Fitting a nanobody to a Tobe domain

An arginine reaches out from a strand of the target, a Tobe domain protein from Microscilla, and meets acidic side chains on the starting nanobody. Nearby lie a lysine, an aspartate and a patch of small hydrophobic residues. Every structure and binding outcome described here is computed, so however plausible it looks, none is a measurement.

The target sequence, which may be one domain of the protein: MNQLTGNITSINSQAHLSLVQVLVAQHTLQVLLIDTPQTAEYLQTGQNIELLFKETEVLLALAPLSGNISVPNQLPCTVQAIVEDTLLSKVSLDFAGYRITSVVTTPALQQMQLALGQQVVAMVKANEIMLAS

The starting nanobody: QVQLVESGGGLVQAGGSLRLSCAASGFPFSVWRMEWYRQAPGKEREGFAAISSDGHGTRYADSVKGRFTISRDNAKNTVYLQMNSLKPEDTAVYYCNVERIESIDEDVDYWGQGTQVTVSA

Co-folded model of the target and the binder:
């Protein structure tokens, strides 16, 4: 489970959904929640919050990312380590002093030809991030 | 093998300053983020400062923000912690840390021996 710490800067709600912007270091992340400020006390602008997301939900691309992609969370990272196993591979990443881990299929990772110290973009969908106080 | 060696701890009066160092070896230091942790008497070890591999990204716990500065010298494989405006509540053993993946199922925290910082009232 990946964990970042940030500050809620914006909340836009409609019905049971909230689109939340969270500042982490100098990057703004989007989080889509089935929750509202009326149903969740922690949903307040200025609230310090933890962002949690699964390692299997982190996509990797080589930097720079130039295509139009509907994933709003695009985190510039440096590759720290690569561990390959038979079916799954684990990539350790440095995002502005945070550790992020990505778990991908081994054939998919091998096709990328990653090296230690390489610049990559880590991507996570807004609905795959959870908030915890 | 990974080795981390902290130094620079000591006894200091409140309001004083100390500079800690962590010499690292046994891994590709220049591509790894590093952290400082501390453990006060009777408390759990807590992380309070982190630095990106290139030294440009830093983060701090609120309890130390504005008083402590993490930095690194990749040519010397060394992480530093400048501690200013020290308070008695900063009294702890200070550790540098790297968390590395060793296998698909195993992440390992590497620690130094720690260096004692004691801040008198």
């Amino acid at each position: 489970m990946n964990q970042l710490t940030g500050n809620i800067t914006s909340i836009n709600s409609q019905a049971h959904l909230s689109l939340v912007q969270v500042l982490v270091a100098q990057h703004t992340l989007q989080v889509l929640l089935i929750d509202t400020p009326q149903t969740a006390e922690y949903l307040q602008t200025g609230q310090n919050i933890e962002l949690l997301f699964k390692e299997t939900e982190v996509l990797l691309a080589l930097a720079p990312l130039s295509g139009n992609i509907s994933v709003p969370n695009q985190l510039p990272c440096t590759v720290q380590a690569i561990v390959e196993d038979t079916l799954l591979s684990k990539v350790s990443l440095d995002f502005a002093g945070y550790r992020i881990t990505s778990v991908v299929t081994t054939p998919a990772l091998q096709q990328m030809q990653l090296a230690l110290g390489q610049q990559v973009v880590a991507m996570v969908k807004a609905n795959e991030i959870m908030l915890a106080s | 093998q990974v080795q981390l060696v902290e130094s620079g701890g000591g006894l200091v009066q409140a309001g004083g300053s100390l500079r800690l160092s962590c010499a690292a070896s046994g891994f590709p230091f220049s591509v790894w983020r590093m952290e400082w942790y501390r453990q006060a008497p009777g408390k759990e070890r807590e992380g309070f400062a982190a630095i990106s591999s290139d030294g440009h990204g830093t983060r701090y716990a609120d309890s130390v923000k504005g008083r402590f500065t993490i930095s690194r010298d990749n040519a010397k494989n060394t992480v530093y912690l400048q501690m200013n405006s020290l308070k008695p509540e900063d009294t702890a053993v200070y550790y540098c840390n790297v968390e590395r993946i060793e296998s698909i199922d195993e992440d390992v925290d590497y620690w130094g021996q720690g260096t004692q910082v004691t801040v008198s009232a």

Numbering runs sequentially along each chain, with no antibody scheme. The arginine is target R99, and its salt-bridge partners are E99 and D107 in the binder's CDR3 loop, with D107 also reaching target K90. From the same loop, I101 and I104 lie against the target's surface. In CDR1, binder W32 and R33 hydrogen bond to target Q80, while CDR2 sits along target D94 to Y98. This nanobody is the first working design, and each new design is made from the working design and compared with it.

The first replacement is S103F, at a CDR3 serine that only grazes target V83 and K90. Computed binding goes down sharply, and the nanobody can no longer be placed reliably on the target. A phenyl ring may be too bulky for this part of the loop, so light contact need not mean spare room. The serine stays.

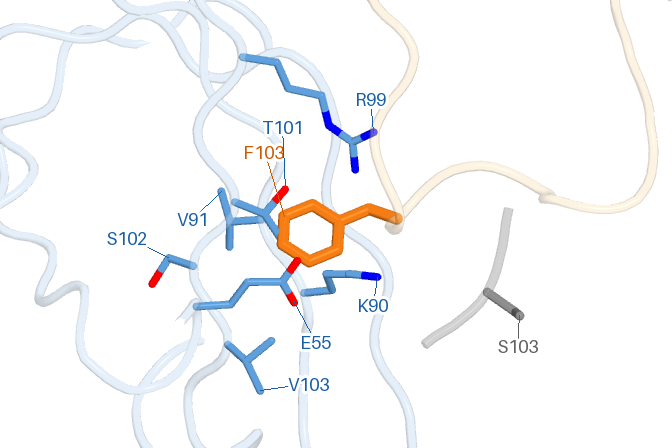
S103F overlaid on the earlier pose, with the old side chain gray, the new one orange, and target residues including K90, R99 and T101 blue. These views use one predicted model apiece and draw its polar contacts as dashes; a bond that most other predictions lack is treated as absent in the text.

I101L changes an isoleucine that rests against target A81, V83, K90 and S92. Computed binding goes up, and this becomes the working design. Leucine keeps V83, K90 and S92 but leaves A81, while binder E99 and I104 lose their packing against target R99 and L88, respectively. Those losses do not explain a gain. Perhaps moving the branch one carbon outward lets the side chain settle more comfortably.

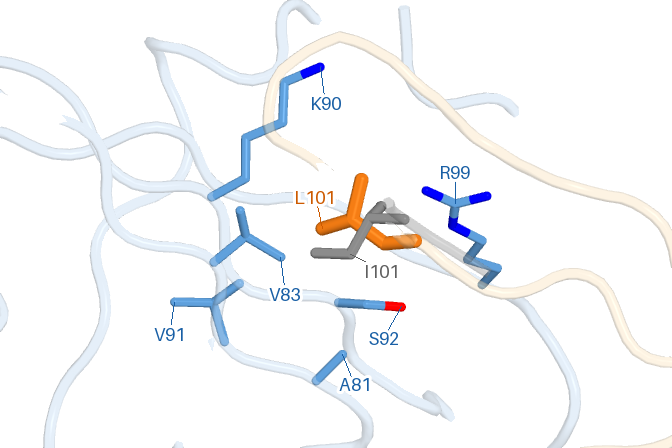
I101L among target A81, V83, K90, S92 and R99.

The next design combines A50V, S53H and R100M. Binder A50 brushes target G97, S53 hydrogen bonds to target D94 through both side chain and backbone, and R100 has no lasting target contact. The combination is computed to be favorable, and all three replacements enter the working design.

Valine now presses against G97. Histidine keeps the bonds to D94, adds one to target T78 and lays its ring against both residues. Binder M100 makes no stable contact, and binder R33 loses its packing against target Y98. The closer fit of CDR2 is the likely benefit, although no replacement is tested separately.

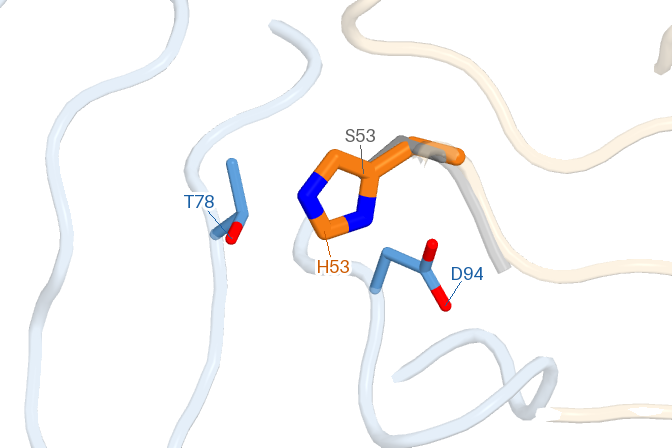
S53H beside target T78 and D94.

V31A, S52Q and I104Q alter all three loops. Binder V31 rests on target G117, and S52 on target A96. I104 spreads across target D85, L88, S89 and K90, with a backbone hydrogen bond to K90. The result is a large fall in computed binding, with no dependable bound structure. Lost hydrophobic contact and crowding near A96 could each contribute.

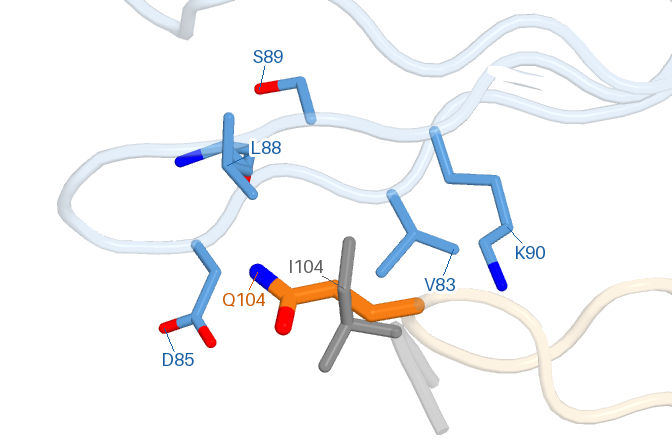
I104Q overlaid on the earlier pose, with target V83, D85, L88, S89 and K90.

L101I puts isoleucine back where leucine touches target V83, K90 and S92. Computed binding is about the same, so the working design keeps leucine. The contact with target A81 returns, binder E99 again lies against target R99, and binder D107 gains a salt bridge to K90. Leucine's earlier advantage seems to depend on the surrounding sequence, and here either isomer serves.

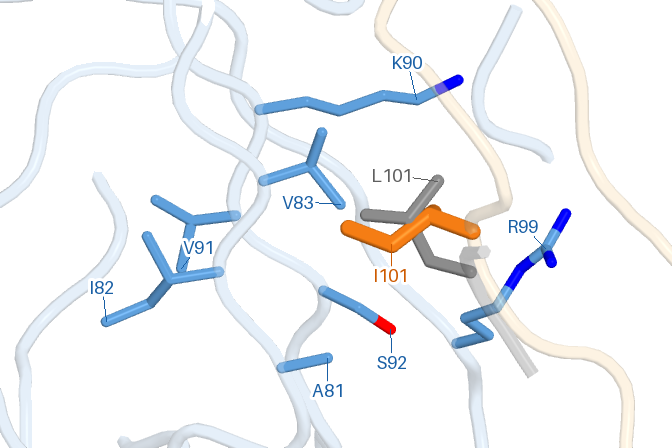
L101I with target A81, V83, K90 and S92.

L101Q puts a polar amide in place of the same leucine, over target V83, K90 and S92. This is computed to be unfavorable. Glutamine stays against K90 and finds a hydrogen bond to target T101, but gives up V83 and S92. An amide bonds well with water already, so the new bond probably fails to repay the lost packing.

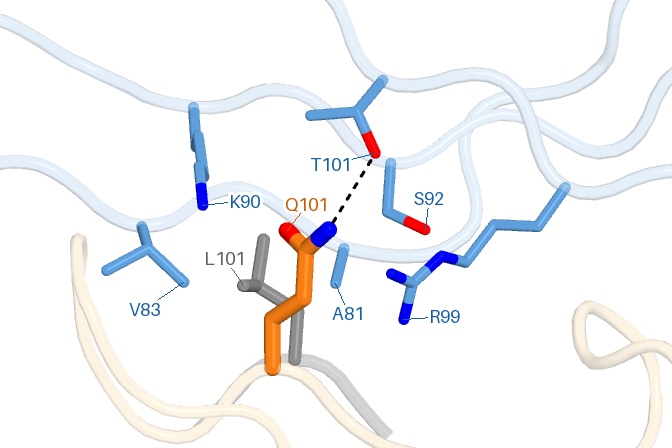
L101Q near target V83, K90, S92 and T101.

F48V shrinks a framework residue that has no regular contact with the target. Computed binding holds roughly steady. Valine makes no contact either, which suggests that the interface is indifferent to this replacement. The working design retains F48.

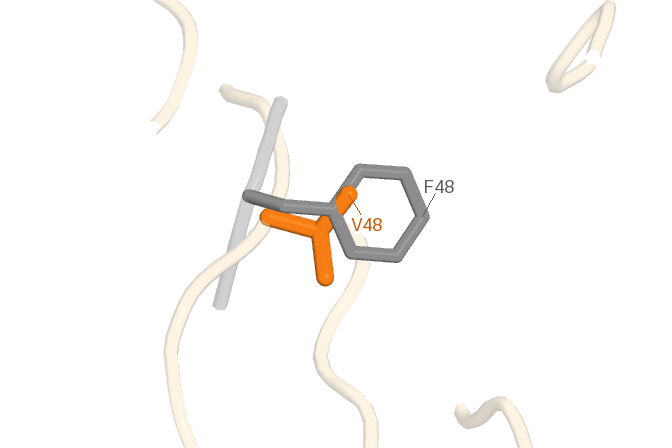
F48V, with no target residue close enough to draw.

D107E lengthens a binder aspartate that forms a salt bridge with target R99. There is little change in computed binding, and aspartate stays. Glutamate preserves the bridge but also comes near the negative charge of target E55. Either acid appears able to serve the arginine, and repulsion may cancel any benefit of the longer reach.

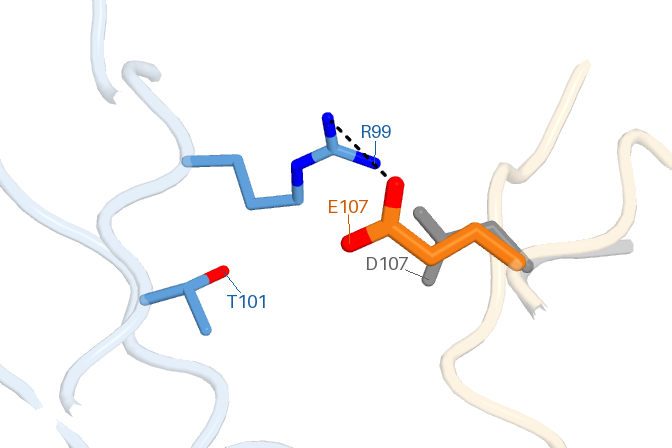
D107E beside target R99 and T101.

S52A, E99Q and I104S come together. Binder S52 touches target A96, E99 pairs with target R99, and I104 covers target D85 and L88 through K90. Computed binding drops steeply.

Alanine still touches A96, but glutamine offers R99 only a hydrogen bond, and serine at 104 loses its hold on the target. CDR1 also rearranges: W32 and R33 lose their hydrogen bonds to target Q80, while the V31 backbone gains one. The vacated patch and the missing charge are both plausible causes, and this design cannot separate them from S52A.

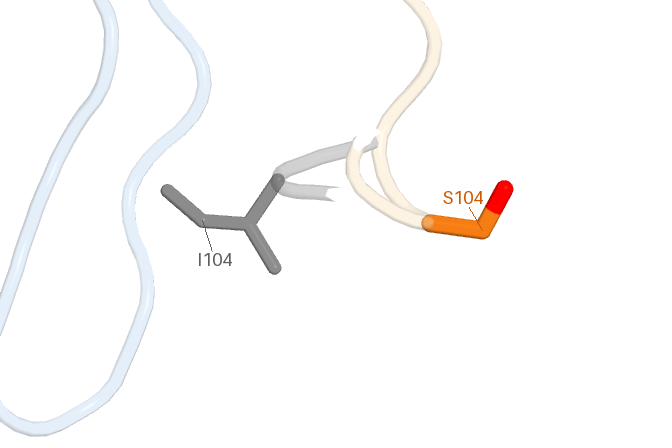
I104S, with the old binder overlaid on the new pose and no target residue close enough to draw.

Another design joins P28I, F48V and D107A. Binder P28 skims target L116, F48 has no target partner, and D107 pairs with target R99. Together they bring computed binding down. Isoleucine still only skims L116, valine remains out of contact, and alanine hardly reaches R99, though binder E99 gains packing there. The lost salt bridge is the likeliest cause. F48V is neutral alone, but P28I could play a part.

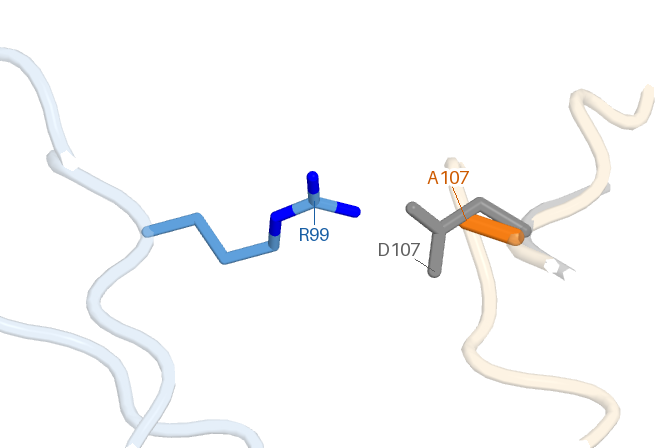
D107A next to target R99.

L101F, E102Q and S103G rewrite a stretch of CDR3. The leucine sits on target V83, K90 and S92, while its two neighbors lightly touch V83. The design is computed to be strongly unfavorable.

Phenylalanine keeps the leucine's partners and adds target R99 and T101. Binder Q102 loses contact, G103 still brushes V83, E99 gains packing against target R99, and D107 bridges to K90. These mostly richer contacts do not explain the outcome. Strain around the ring or a loop loosened by glycine might.

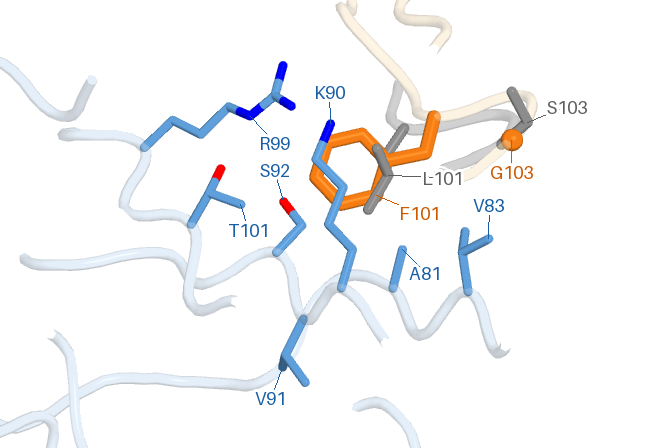
L101F and S103G with target V83, K90, S92, R99 and T101.

V31L, L101Y and S103A replace the binder's valine on target G117, its leucine on target V83, K90 and S92, and its serine at the edge of V83. Computed binding falls a long way, and no trustworthy bound arrangement emerges. An aromatic ring may be too large for position 101, though both designs that put one there carry other replacements too.

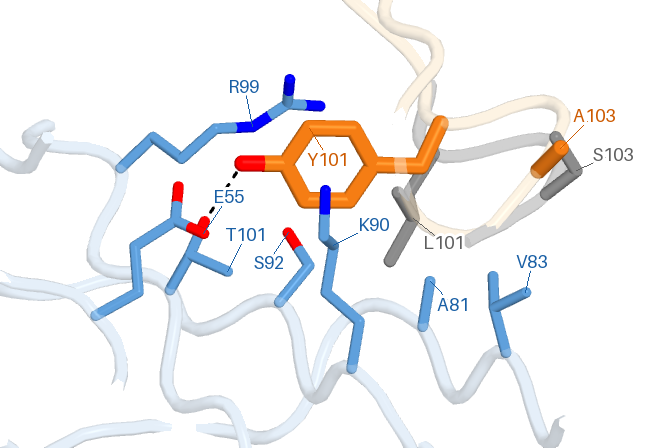
L101Y and S103A with target residues including V83, K90, S92 and R99.

S52R, on its own, replaces the small CDR2 serine lying against target A96. It is computed to be highly unfavorable, leaving the nanobody's placement uncertain. Serine probably occupies a tight space, where a long, charged arginine could push the loop away and disturb the neighboring hydrogen bonds of binder H53.

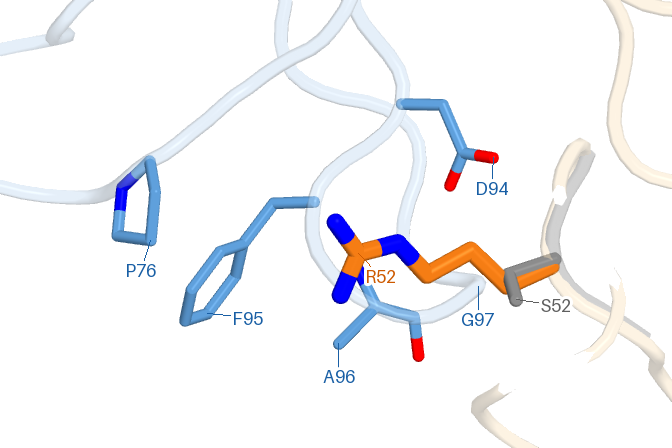
S52R overlaid on the earlier pose, with target P76, D94, F95, A96 and G97.

P28E, S103A and D107A change binder residues that, respectively, graze target L116, graze target V83 and bridge to target R99. Computed binding goes down. Glutamate at 28 finds no stable partner, A103 still grazes V83, and A107 keeps only faint contact with R99. Binder W32 also loses its hydrogen bond to target Q80, and I104 slips off target D85. Both designs containing D107A lose ground, which points toward a role for the acid without isolating it.

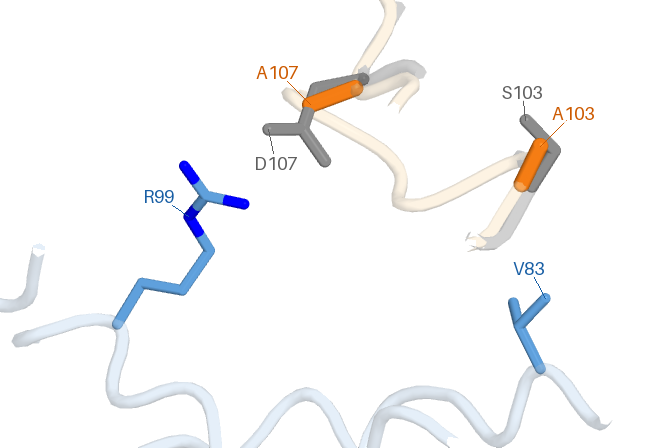
D107A and S103A with target V83 and R99.

S52R, E99R and L101D act on the binder's serine at target A96, its glutamate paired with target R99, and its leucine over target V83, K90 and S92. A severe drop in computed binding follows, with no reliable structure to inspect. S52R does comparable damage alone. Facing the target's arginine with another arginine, and setting a charge on a hydrophobic patch, may add to it.

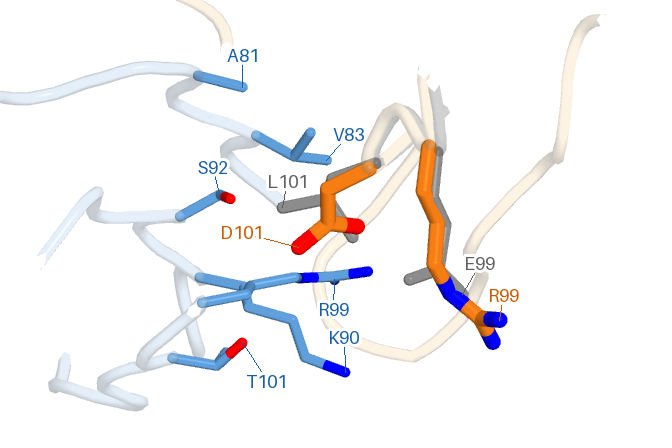
L101D and E99R overlaid on the earlier pose, with target V83, K90, S92 and R99.

In the design carrying P28D, S52V and L101D, the outgoing proline is in light contact with target L116, the serine meets target A96, and the leucine covers target V83, K90 and S92. Computed binding goes far down, and the bound position is unresolved. Aspartate might look like a partner for K90, but it cannot supply leucine's hydrophobic surface. Branched valine may also fit poorly at 52, so the cause remains open.

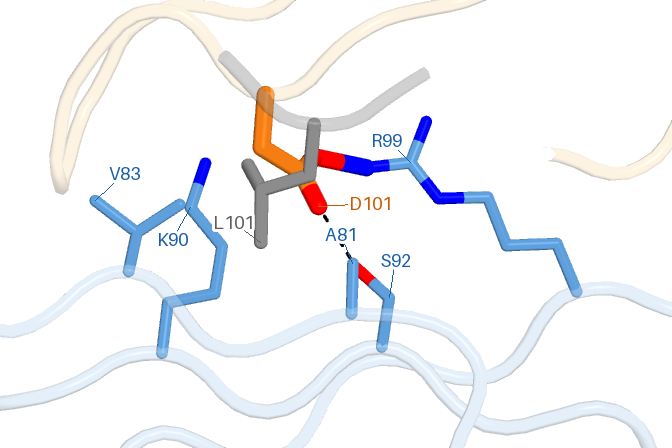
L101D among target A81, V83, K90, S92 and R99.

E102M replaces a CDR3 glutamate that just reaches target V83. Computed binding is essentially unchanged, and glutamate stays. Methionine touches V83 just as lightly, while binder W32 loses its hydrogen bond to the backbone of target Q80. Position 102 probably lies too far toward the edge for a hydrophobic side chain to help.

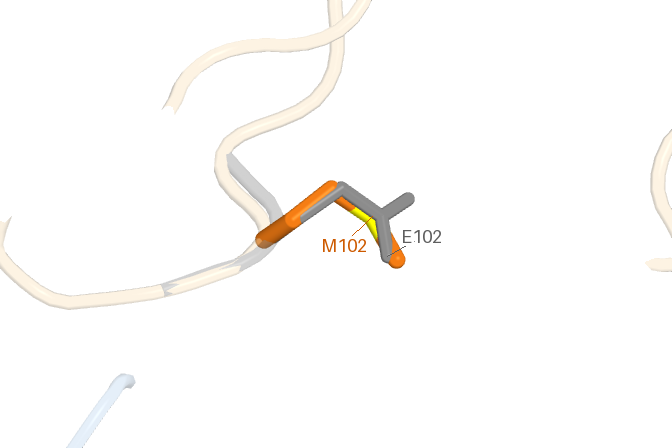
E102M, with no target residue near enough to show.

The best design overall carries A50V, S53H, R100M and I101L. Its computed binding is far above that of the starting nanobody, and its interface is predicted with confidence.

Its sequence: QVQLVESGGGLVQAGGSLRLSCAASGFPFSVWRMEWYRQAPGKEREGFAVISHDGHGTRYADSVKGRFTISRDNAKNTVYLQMNSLKPEDTAVYYCNVEMLESIDEDVDYWGQGTQVTVSA

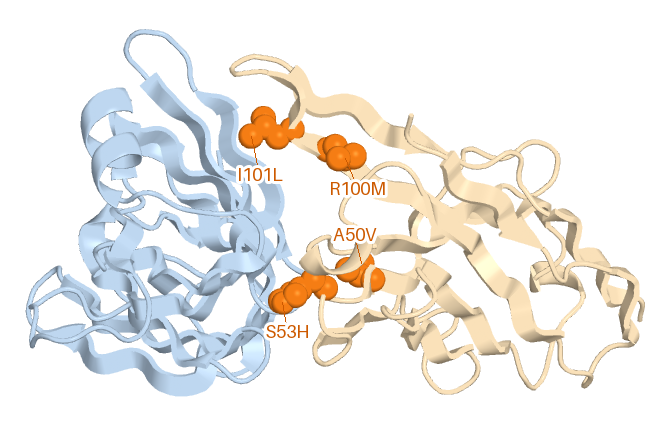
The final complex, with the target pale blue, the binder pale orange, and side chains that differ from the start shown as orange spheres.

Against this target, the predictions favor a CDR3 that combines aliphatic packing with negative charge. Binder position 101 does best with leucine or isoleucine over target V83, K90 and S92. Isoleucine at 104 covers the patch around target L88, and acids at 99 and 107 face target R99, with either aspartate or glutamate serving at 107. The case for keeping I104 and those charges rests on designs with several replacements.

In CDR2, the predictions favor valine at 50 against target G97 and histidine at 53 against target T78 and D94, a pair tested only together with M100. Between them, position 52 is best left as a small serine. In CDR1, V31 rests on target G117, while W32 and R33 supply hydrogen bonds to target Q80.

The clearest things to avoid are arginine at binder position 52, phenylalanine at 103 and glutamine at 101, each computed to be unfavorable alone. Combined replacements also argue against aromatic or acidic residues at 101, polar residues at 104, and removing the negative charges that meet the target's arginine.